# Redesigning an antibody surface against a helical face of ARPC5

The target is actin-related protein 2/3 complex subunit 5 (ARPC5) from flowering plants, part of the assembly that nucleates branched actin filaments. The binder is an antibody Fv, a heavy and a light variable domain, each numbered sequentially from its first residue.

The site poses a problem of mixed chemistry. The target's helices present a greasy surface, with Phe84, Ile87, Leu88 and Leu91 beside the small Gly85 and Ala92, and Leu60 and Leu72 further along. Polar and charged groups interrupt it: His75, Asp69 and Arg89. A binder must cover the greasy part without leaving the charges unanswered. In the starting design, heavy-chain Asp55 forms a salt bridge with target Arg89, heavy-chain Arg106 forms one with target Asp69, and aromatic side chains from both chains cover much of the rest.

Structures and shifts in binding alike are computed here; none has been measured.

Target sequence: MDRTLKTALEDSPPQDDHCKFANWTVVHKALMAIKDVEGMLLSLDPKYYDILMKYVYRGLSTGDPATCDRCLKIHEKLAEKAGFGCILRSLADTVNTV

Starting design: VH: QVQLVQSGGEVKKPGASVKVSCKASGYTFTNSAISWVRQAPGQGLEWMGWIYPEDDFTNYEQKFQGRVTMTTDTSTGTAYMELRSLTSDDTAVYYCARIRLILGPRKFGWTLDVWGQGTTVTVSS VL: DIQLTQSPDSLAVSLGERATINCKSSQSLRFPGFKVNYLAWYQQKPGQPPKLLIYWADTRESGVPDRFSGSGSGTDFTLTISSLQAEDVAVYYCQQNNPIQSTFGGGTKVDIK

Predicted starting complex, target first:
Amino acid sequence: MDRTLKTALEDSPPQDDHCKFANWTVVHKALMAIKDVEGMLLSLDPKYYDILMKYVYRGLSTGDPATCDRCLKIHEKLAEKAGFGCILRSLADTVNTV
Amino acid sequence: QVQLVQSGGEVKKPGASVKVSCKASGYTFTNSAISWVRQAPGQGLEWMGWIYPEDDFTNYEQKFQGRVTMTTDTSTGTAYMELRSLTSDDTAVYYCARIRLILGPRKFGWTLDVWGQGTTVTVSS
Amino acid sequence: DIQLTQSPDSLAVSLGERATINCKSSQSLRFPGFKVNYLAWYQQKPGQPPKLLIYWADTRESGVPDRFSGSGSGTDFTLTISSLQAEDVAVYYCQQNNPIQSTFGGGTKVDIK
Repeated sequence: MDRTLKTALEDSPPQDDHCKFANWTVVHKALMAIKDVEGMLLSLDPKYYDILMKYVYRGLSTGDPATCDRCLKIHEKLAEKAGFGCILRSLADTVNTV
Repeated sequence: QVQLVQSGGEVKKPGASVKVSCKASGYTFTNSAISWVRQAPGQGLEWMGWIYPEDDFTNYEQKFQGRVTMTTDTSTGTAYMELRSLTSDDTAVYYCARIRLILGPRKFGWTLDVWGQGTTVTVSS
Repeated sequence: DIQLTQSPDSLAVSLGERATINCKSSQSLRFPGFKVNYLAWYQQKPGQPPKLLIYWADTRESGVPDRFSGSGSGTDFTLTISSLQAEDVAVYYCQQNNPIQSTFGGGTKVDIK
């Protein structure tokens, strides 16, 4: 697993928008570098599924075709592994946003 | 056959609270969220929020923040909605509805696919 | 918050004729990345709970007659009943079903002329 991605996922999301964007930039770069999405998810500790899904939804909201294509693949496989609760919590959490 | 059966109608005085129950059957209760929607006499539908039974995670409409509490009892498959500090404006039929999540390749969404029969709450002095 | 405005408030249509109901959203209901619009349509007959008809703006729920169709994208949506039947007399509601915050339109009452 990319150590940069894991490090960004381990910390609580910052509240400041500048820090959120910096974390997104790191996460985005790591997501775009993934060669094997299923392999990455197998190696990822499940406690990170909710925050990863939050970043996936952030990526989808950009509208950038390459970012959206990658995030759609991750969304499909992550939803399969983590279930609908992950989706609901990630979309509805107004406190720990990314 | 998925079914949501609600508690009976209630008459309350202003300032009281009401707790409506919604008994689910025919599916695994913890796999779906339950939404609450109300309808005042002669009026349209008003979304109140939802609860996810797996961890009692809630999401309330802003208008009801601080007055509504949604809970579940997973041992009986029952959802509850409690509305406090009632006024005559809270007179309505209260519905529970199951949220069905829909996934597909490049698709995501949800719907209210099964509804309870409704519970009439009347608030009058 | 996203507001949904339905028009007309009521309409009367002869049996067998087309009924058209509009729903306009204050914001786009198309989520970037996903190829769907987050708009649903419900039918409510007197004394009954609402019944889901259409989701994703244009996809019919299982068991719903094919005379019901949905169309539209972004902010402008339409429910069409191609040949009105007596059992279609009801109030019809649109709903934006964004999982974070959901809202309903004000409803459109459909009667036989």

## Round 1: heavy-chain Tyr52Ser + Asn59Val + Leu103Ile, light-chain Phe34Tyr

The starting design is the first template. In it, heavy-chain Tyr52 covers target Gly85 and Leu88, Asn59 rests on Ala92, and Leu103 meets Phe84. Light-chain Phe34 sits among Leu60, Leu72 and His75.

The combination is predicted to weaken binding, so the template stays. Ser52 keeps only marginal contact with Gly85, Val59 loosens from Ala92, Ile103 turns to Glu76, Ala79 and Glu80, and Tyr34 loses His75. Serine's small side chain probably covers too little greasy surface, though four changes together cannot be ranked.

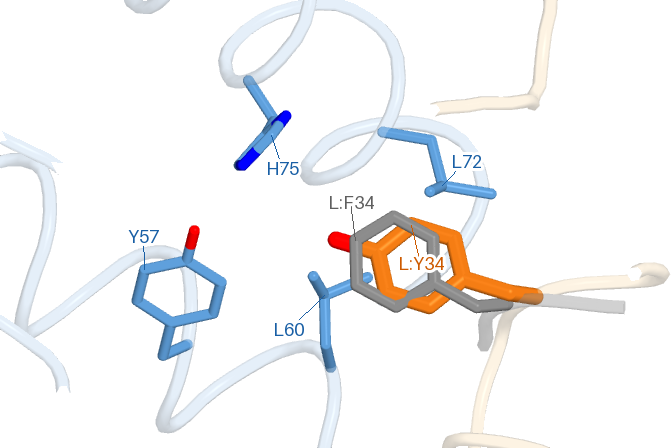
Light-chain Phe34Tyr, with the old side chain in gray, the new one in orange, and target residues Tyr57, Leu60, Leu72 and His75 in blue. Throughout, dashed lines are the polar contacts of just the one model drawn; the discussion ignores those that don't recur across predictions.

## Round 2: heavy-chain Phe108Tyr

Heavy-chain Phe108 lies against target His75, Ile87 and Leu91. The change adds a hydroxyl to the ring.

The variant underperforms the template in silico and is set aside. Tyr108 still meets His75 and Ile87 but no longer Leu91. The added polarity may suit that greasy neighbor poorly.

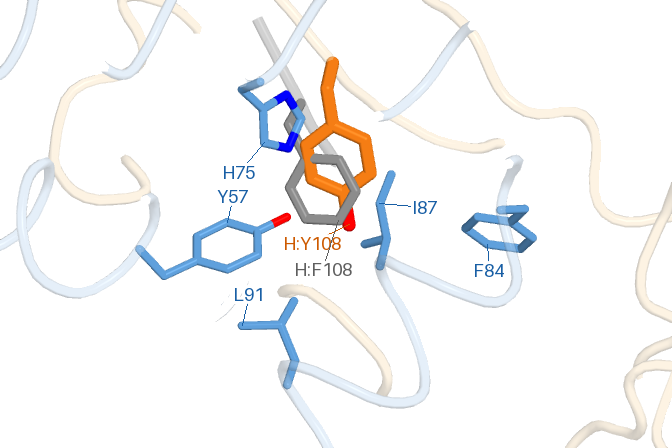
Heavy-chain Phe108Tyr beside target residues Tyr57, His75, Phe84, Ile87 and Leu91.

## Round 3: heavy-chain Ile99Leu

Heavy-chain Ile99 has no lasting contact with the target. Leucine is equally greasy but branches differently.

Computed binding goes up, and the Leu99 design becomes the template. Leu99 now meets target Phe84, as does heavy-chain Tyr52, while Leu101 adds Ile87. Some contacts are lost, including that of Asn59 with Ala92. The likeliest gain is the extra greasy cover over Phe84.

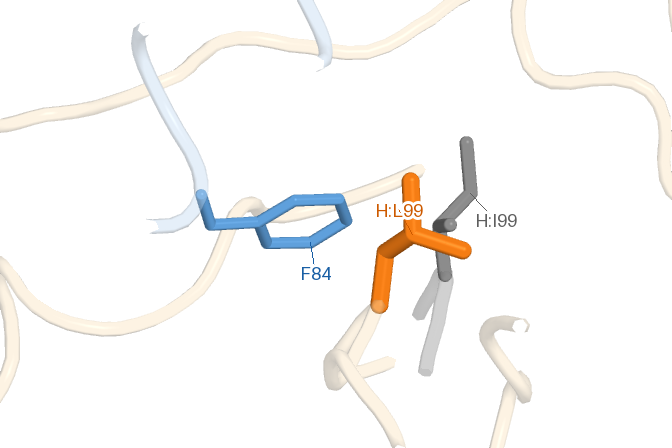
Heavy-chain Ile99Leu and target residue Phe84.

## Round 4: light-chain Phe31Pro

Light-chain Phe31 touches target Tyr57 and Leu91. Proline removes the aromatic ring.

Predicted binding is essentially unchanged, and the template stays. Pro31 has no lasting contact, yet heavy-chain Arg106 now touches Asp69 and makes a hydrogen bond to Glu76 through its backbone. Such gains may offset the lost ring.

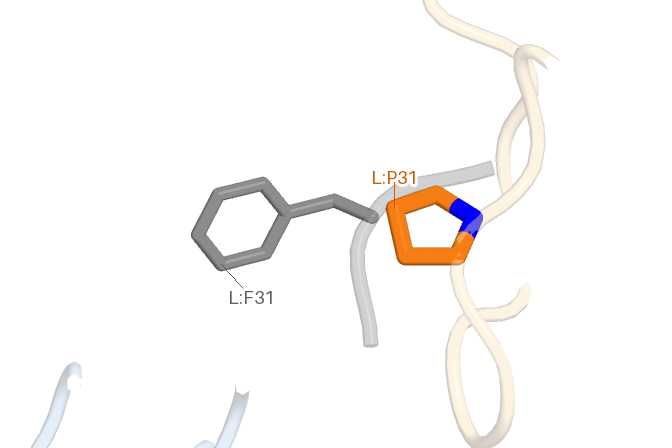
Light-chain Phe31Pro, with the old binder laid onto the new pose and no target residue close enough to be drawn.

## Round 5: heavy-chain Phe57Trp + Leu99Val + Leu101Val

Heavy-chain Phe57 covers target Arg89 and Ala92. Leu99 meets Phe84, and Leu101 meets Phe84 and Ile87.

This set is predicted to bind much worse, and the template is kept. Trp57 holds both of its contacts, but Val99 loses Phe84 and Val101 loses Ile87. Valine's shorter side chain plausibly leaves greasy surface uncovered; the part played by tryptophan remains unclear.

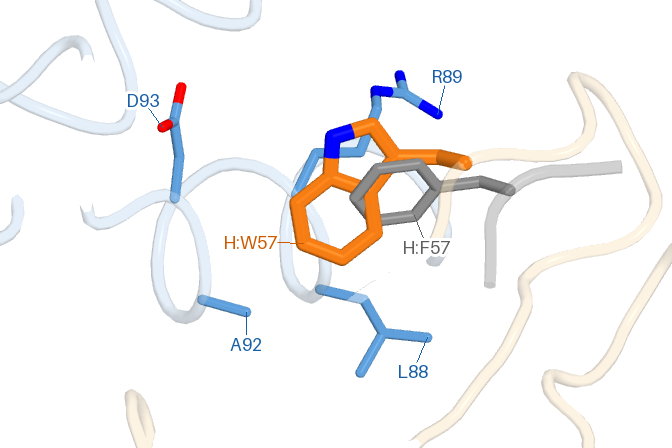
Heavy-chain Phe57Trp near target residues Leu88, Arg89, Ala92 and Asp93.

## Round 6: heavy-chain Tyr52Phe + Asp55Thr + Leu99Ile

Heavy-chain Tyr52 covers target Phe84, Gly85 and Leu88, and its side chain hydrogen-bonds to the backbone of Gly85. Asp55 holds its salt bridge with Arg89, and Leu99 meets Phe84.

Expected affinity is greatly reduced, and the template does not change. Phe52 and Ile99 keep their greasy contacts, but the hydrogen bond is gone and Thr55 only grazes Arg89. Threonine carries no charge to pair with arginine, a probable part of the loss.

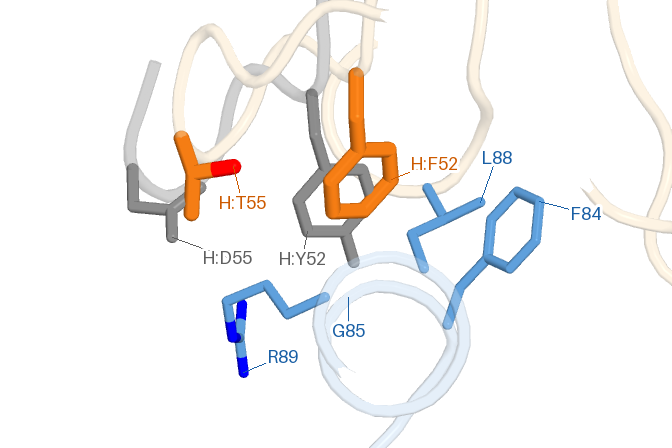
Heavy-chain Tyr52Phe and Asp55Thr with target residues Phe84, Gly85, Leu88 and Arg89.

## Round 7: heavy-chain Asp55Trp + Leu101Tyr + Arg106His, light-chain Phe31Ile

Heavy-chain Asp55 pairs with target Arg89, and Arg106 pairs with Asp69 while covering Leu72. Leu101 meets Phe84 and Ile87; light-chain Phe31 meets Tyr57 and Leu91.

The design falls far below the template in computed binding and is dropped. Tyr101 keeps its contacts, whereas Trp55 and His106 form neither salt bridge and Ile31 reaches nothing steadily. Losing two charge pairs at once is a reasonable explanation, but not an isolated one.

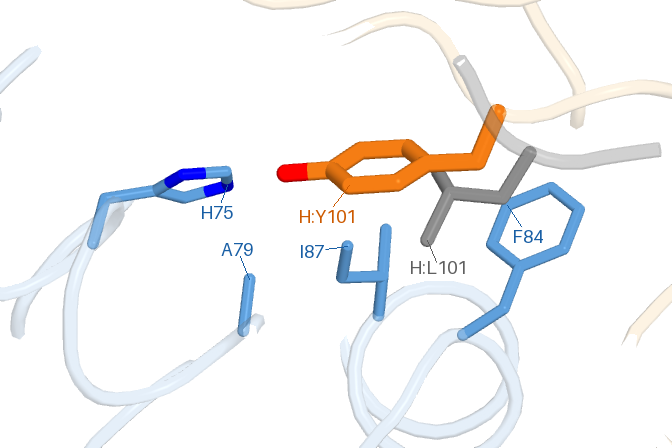
Heavy-chain Leu101Tyr with target residues His75, Ala79, Phe84 and Ile87.

## Round 8: heavy-chain Tyr52Phe + Leu99Gly + Leu103Gly + Phe108Thr

Heavy-chain Tyr52 has the contacts described in round 6. Leu99 meets target Phe84, Leu103 meets Ala79, and Phe108 covers Tyr57, His75 and Ile87.

The set is predicted to weaken binding severely, leaving the template in place. Phe52 keeps its packing without the hydrogen bond, Gly99 hardly reaches Phe84, Gly103 reaches nothing, and Thr108 retains only His75. Glycine has no side chain with which to cover a greasy surface, which probably matters here.

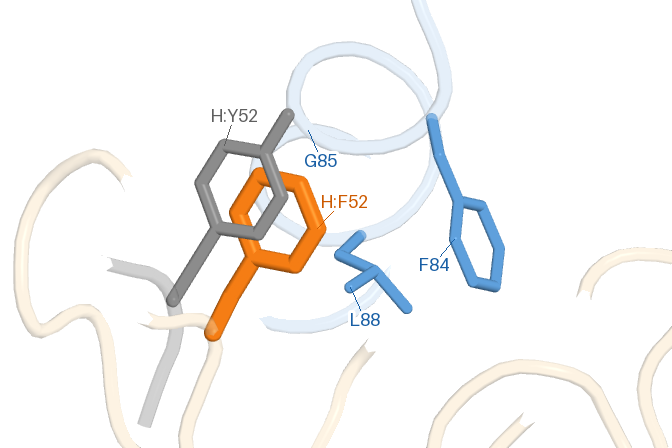
Heavy-chain Tyr52Phe with target residues Phe84, Gly85 and Leu88.

## Round 9: heavy-chain Leu101Lys + Arg106Tyr + Trp110Ile, light-chain Ile100Val

Heavy-chain Leu101 meets target Phe84 and Ile87, Arg106 pairs with Asp69 and covers Leu72, and Trp110 touches Phe84 and Leu91. Light-chain Ile100 rests on Leu91.

The combination outperforms the template in silico and replaces it. Lys101 and Ile110 each keep Phe84, Tyr106 keeps Leu72 without the salt bridge, and Val100 keeps Leu91. Several contacts disappear, so the contacts do not explain the gain, and no single change can claim it.

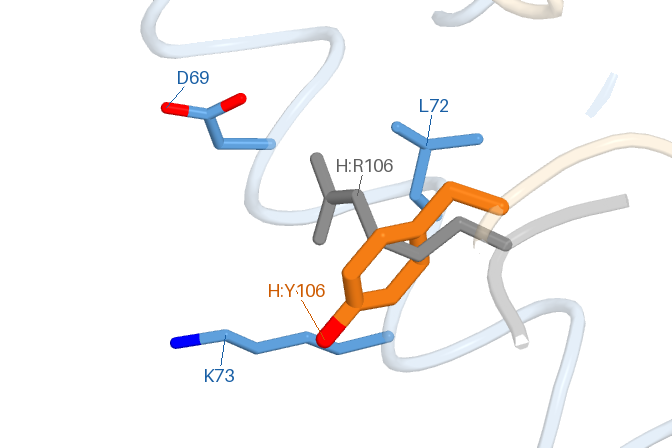
Heavy-chain Arg106Tyr with target residues Asp69, Leu72 and Lys73.

## Round 10: heavy-chain Asn31Asp + Phe108Tyr, light-chain Phe31Asn

Heavy-chain Asn31 lies at the edge of target Phe84, and Phe108 covers His75, Phe84 and Ile87. Light-chain Phe31 touches Tyr57, Leu60 and Ser61.

This trio is expected to enhance affinity and becomes the template. Asp31 stays where asparagine was, Tyr108 holds all three contacts, and light-chain Asn31 keeps only a faint one with Leu60. The contacts show no clear source for the gain. Phe108Tyr lost ground alone in round 2, so its effect may depend on its surroundings.

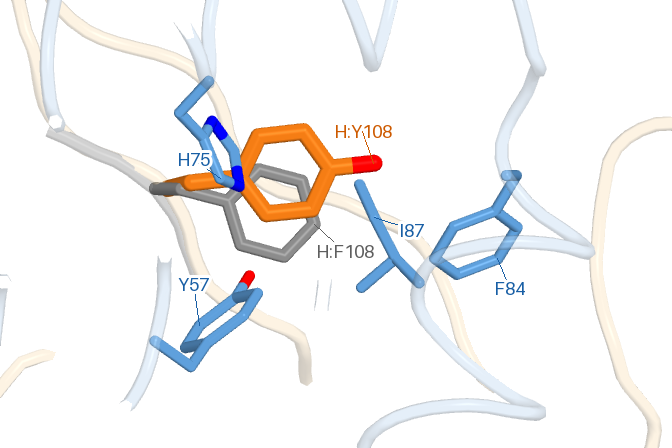
Heavy-chain Phe108Tyr with target residues Tyr57, His75, Phe84 and Ile87.

## Round 11: heavy-chain Tyr106Pro, light-chain Pro32Ile + Phe34Tyr

Heavy-chain Tyr106 covers target Leu72. Light-chain Pro32 touches Ser61 and Gly63, and Phe34 sits among Tyr57, Leu60, Leu72 and His75.

Computed binding goes down sharply, and the template survives. Pro106 still meets Leu72, but Ile32 just grazes Gly63 and Tyr34 loses His75. Heavy-chain Tyr108 also gives up His75 and Phe84. Weaker aromatic cover around His75 may contribute.

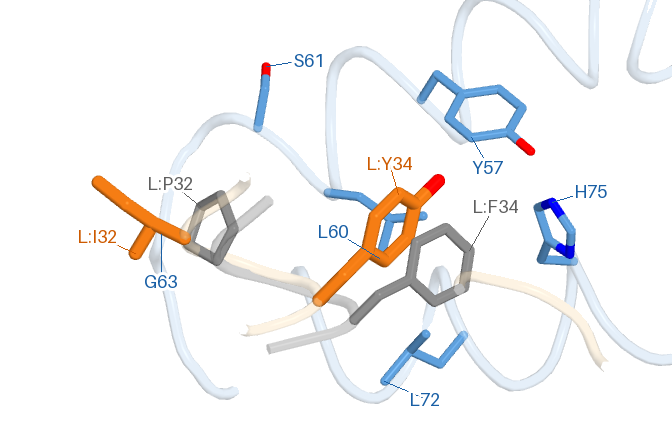
Light-chain Phe34Tyr and Pro32Ile with target residues Tyr57, Leu60, Ser61, Gly63, Leu72 and His75.

## Round 12: heavy-chain Ser32Asp + Phe57Trp, light-chain Asn31Asp + Gly33Pro

Heavy-chain Ser32 skims target Phe84, and Phe57 covers Arg89 and Ala92. Light-chain Asn31 is near Leu60, with which Gly33 shares a backbone-to-backbone hydrogen bond.

The variant is predicted to bind far worse, so the template holds. Trp57 trades Ala92 for Asp93, light-chain Asp31 loses its contact, and Pro33 touches Leu60 and Cys68 without the hydrogen bond. That lost bond is one plausible cost among several.

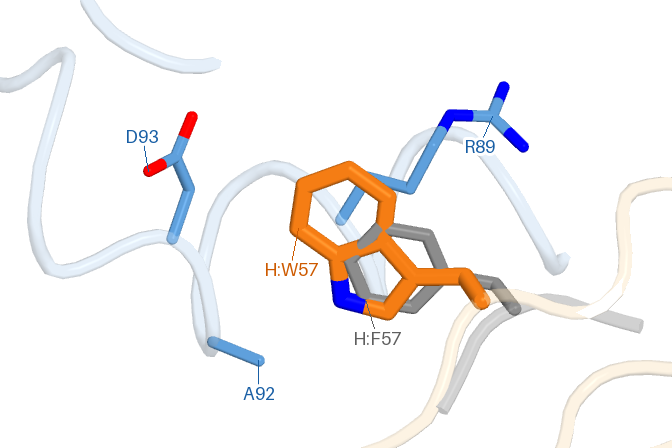
Heavy-chain Phe57Trp with target residues Arg89, Ala92 and Asp93.

## Round 13: light-chain Pro32Leu

Light-chain Pro32 touches target Ser61 and Gly63. Leucine is also greasy, but more flexible.

Binding is predicted to stay level, and the template is retained. Leu32 keeps Gly63 and gives up Ser61, a contact that seems to count for little by itself.

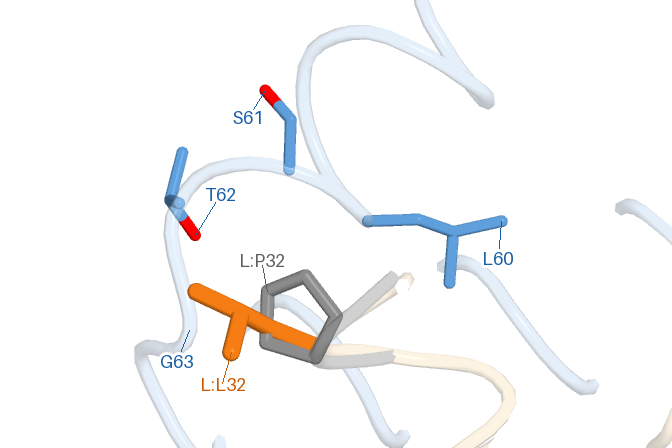
Light-chain Pro32Leu with target residues Leu60, Ser61, Thr62 and Gly63.

## Round 14: heavy-chain Tyr52Arg + Lys101Met, light-chain Phe34Met

Heavy-chain Tyr52 covers target Phe84, Gly85 and Leu88, and Lys101 meets Phe84. Light-chain Phe34 fills the space among Tyr57, Leu60, Leu72 and His75.

Expected affinity is reduced drastically, and the template remains. The model settles on no reliable arrangement, so new contacts cannot be read. Two aromatic rings vanish together, and a charged arginine is likely a poor substitute on greasy surface.

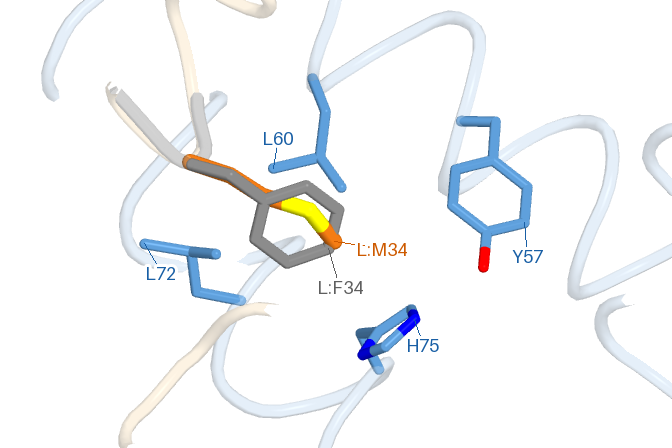
Light-chain Phe34Met with target residues Tyr57, Leu60, Leu72 and His75.

## Round 15: heavy-chain Ser32Arg + Asn59Asp, light-chain Gly33Pro

Heavy-chain Ser32 skims target Phe84 and Asn59 rests on Ala92. Light-chain Gly33 shares its backbone hydrogen bond with Leu60.

The set underperforms the template by a wide margin in silico and is discarded. The whole binder shifts: Arg32 loses its contact, Asp59 and Pro33 keep only slight ones, and heavy-chain Trp50 leaves Ala92. Proline's rigidity may disfavor the original backbone arrangement, though the other changes could also contribute.

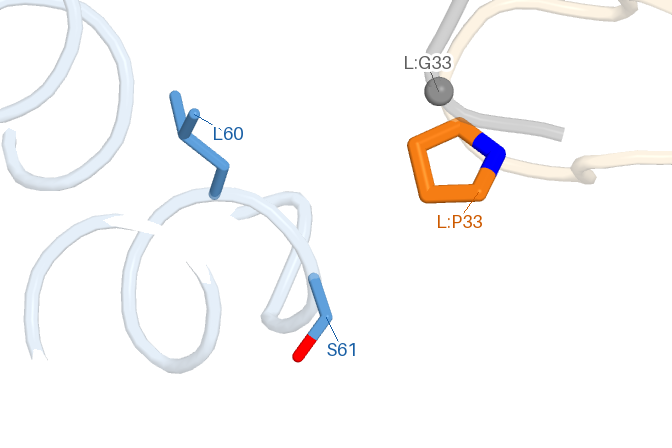
Light-chain Gly33Pro, with the old binder laid onto the new pose, and target residues Leu60 and Ser61.

## Round 16: heavy-chain Asp31Pro + Leu99Ile + Tyr108Asp

Heavy-chain Asp31 is at the edge of target Phe84, Leu99 lies loosely near Phe84 and Leu88, and Tyr108 covers His75, Phe84 and Ile87.

Computed binding neither rises nor falls appreciably, and the template stands. Ile99 meets Phe84 more firmly, while Asp108 exchanges its three contacts for Tyr57, including a hydrogen bond. New polar contacts may balance the lost aromatic cover.

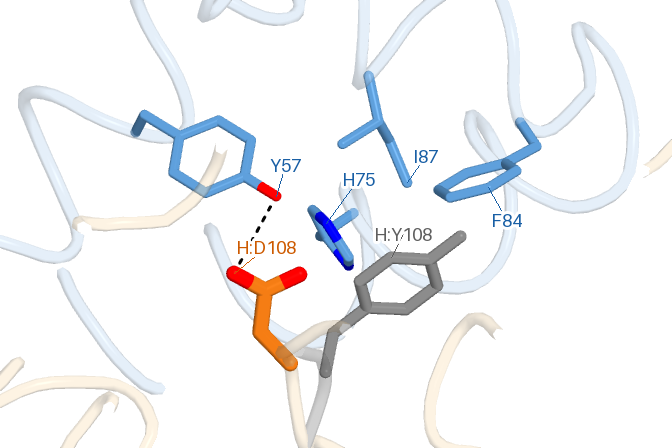
Heavy-chain Tyr108Asp with target residues Tyr57, His75, Phe84 and Ile87.

## The resulting design

The design from round 10 is the overall best, with predicted binding far stronger than that of the starting design.

Final design: VH: QVQLVQSGGEVKKPGASVKVSCKASGYTFTDSAISWVRQAPGQGLEWMGWIYPEDDFTNYEQKFQGRVTMTTDTSTGTAYMELRSLTSDDTAVYYCARLRKILGPYKYGITLDVWGQGTTVTVSS VL: DIQLTQSPDSLAVSLGERATINCKSSQSLRNPGFKVNYLAWYQQKPGQPPKLLIYWADTRESGVPDRFSGSGSGTDFTLTISSLQAEDVAVYYCQQNNPVQSTFGGGTKVDIK

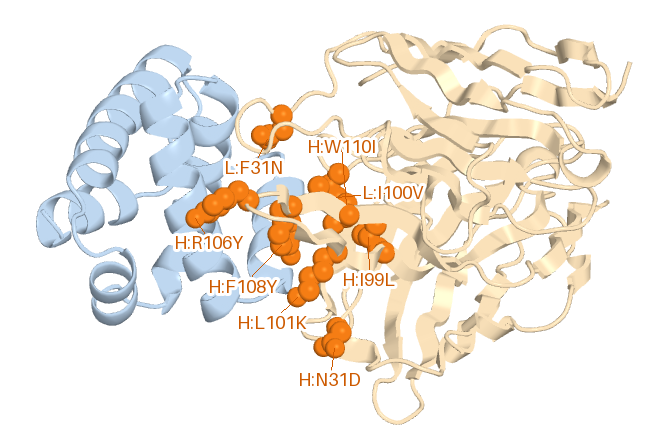
The whole final complex, with the target in pale blue, the binder in pale orange, and side chains that differ from the start as orange spheres.

## What this target wants from a binder

The predictions favor a broad, largely aromatic surface over the target's greasy helices, anchored by a negative charge opposite Arg89. On the heavy chain, Tyr52 covers Phe84, Gly85 and Leu88; serine, phenylalanine and arginine there all appear only in losing sets. Asp55 answers Arg89, and both uncharged replacements accompany large losses. Phe57 is the safer choice over tryptophan, which twice appears in poor combinations. Trp50, on Leu88 and Ala92, is never varied, so its importance is untested.

On the light chain, Phe34 suits the pocket formed by Tyr57, Leu60, Leu72 and His75; tyrosine and methionine fare badly there, always alongside other changes. Gly33 is best left alone, since proline accompanies two large losses. Positions 31 and 32 look more tolerant: single changes to proline and leucine, respectively, cost nothing noticeable.

The third heavy-chain loop depends more on context. Leucine at 99 helps when tested alone, yet isoleucine returns in a later neutral set. Tyrosine at 106 and lysine at 101 belong to a winning set, without proof that either drives it. Tyrosine at 108 loses alone but appears in a later winning set. The predictions therefore favor keeping greasy cover over Phe84 and Leu72, avoiding glycine or shortened side chains there, and retesting loop changes whenever their neighbors change.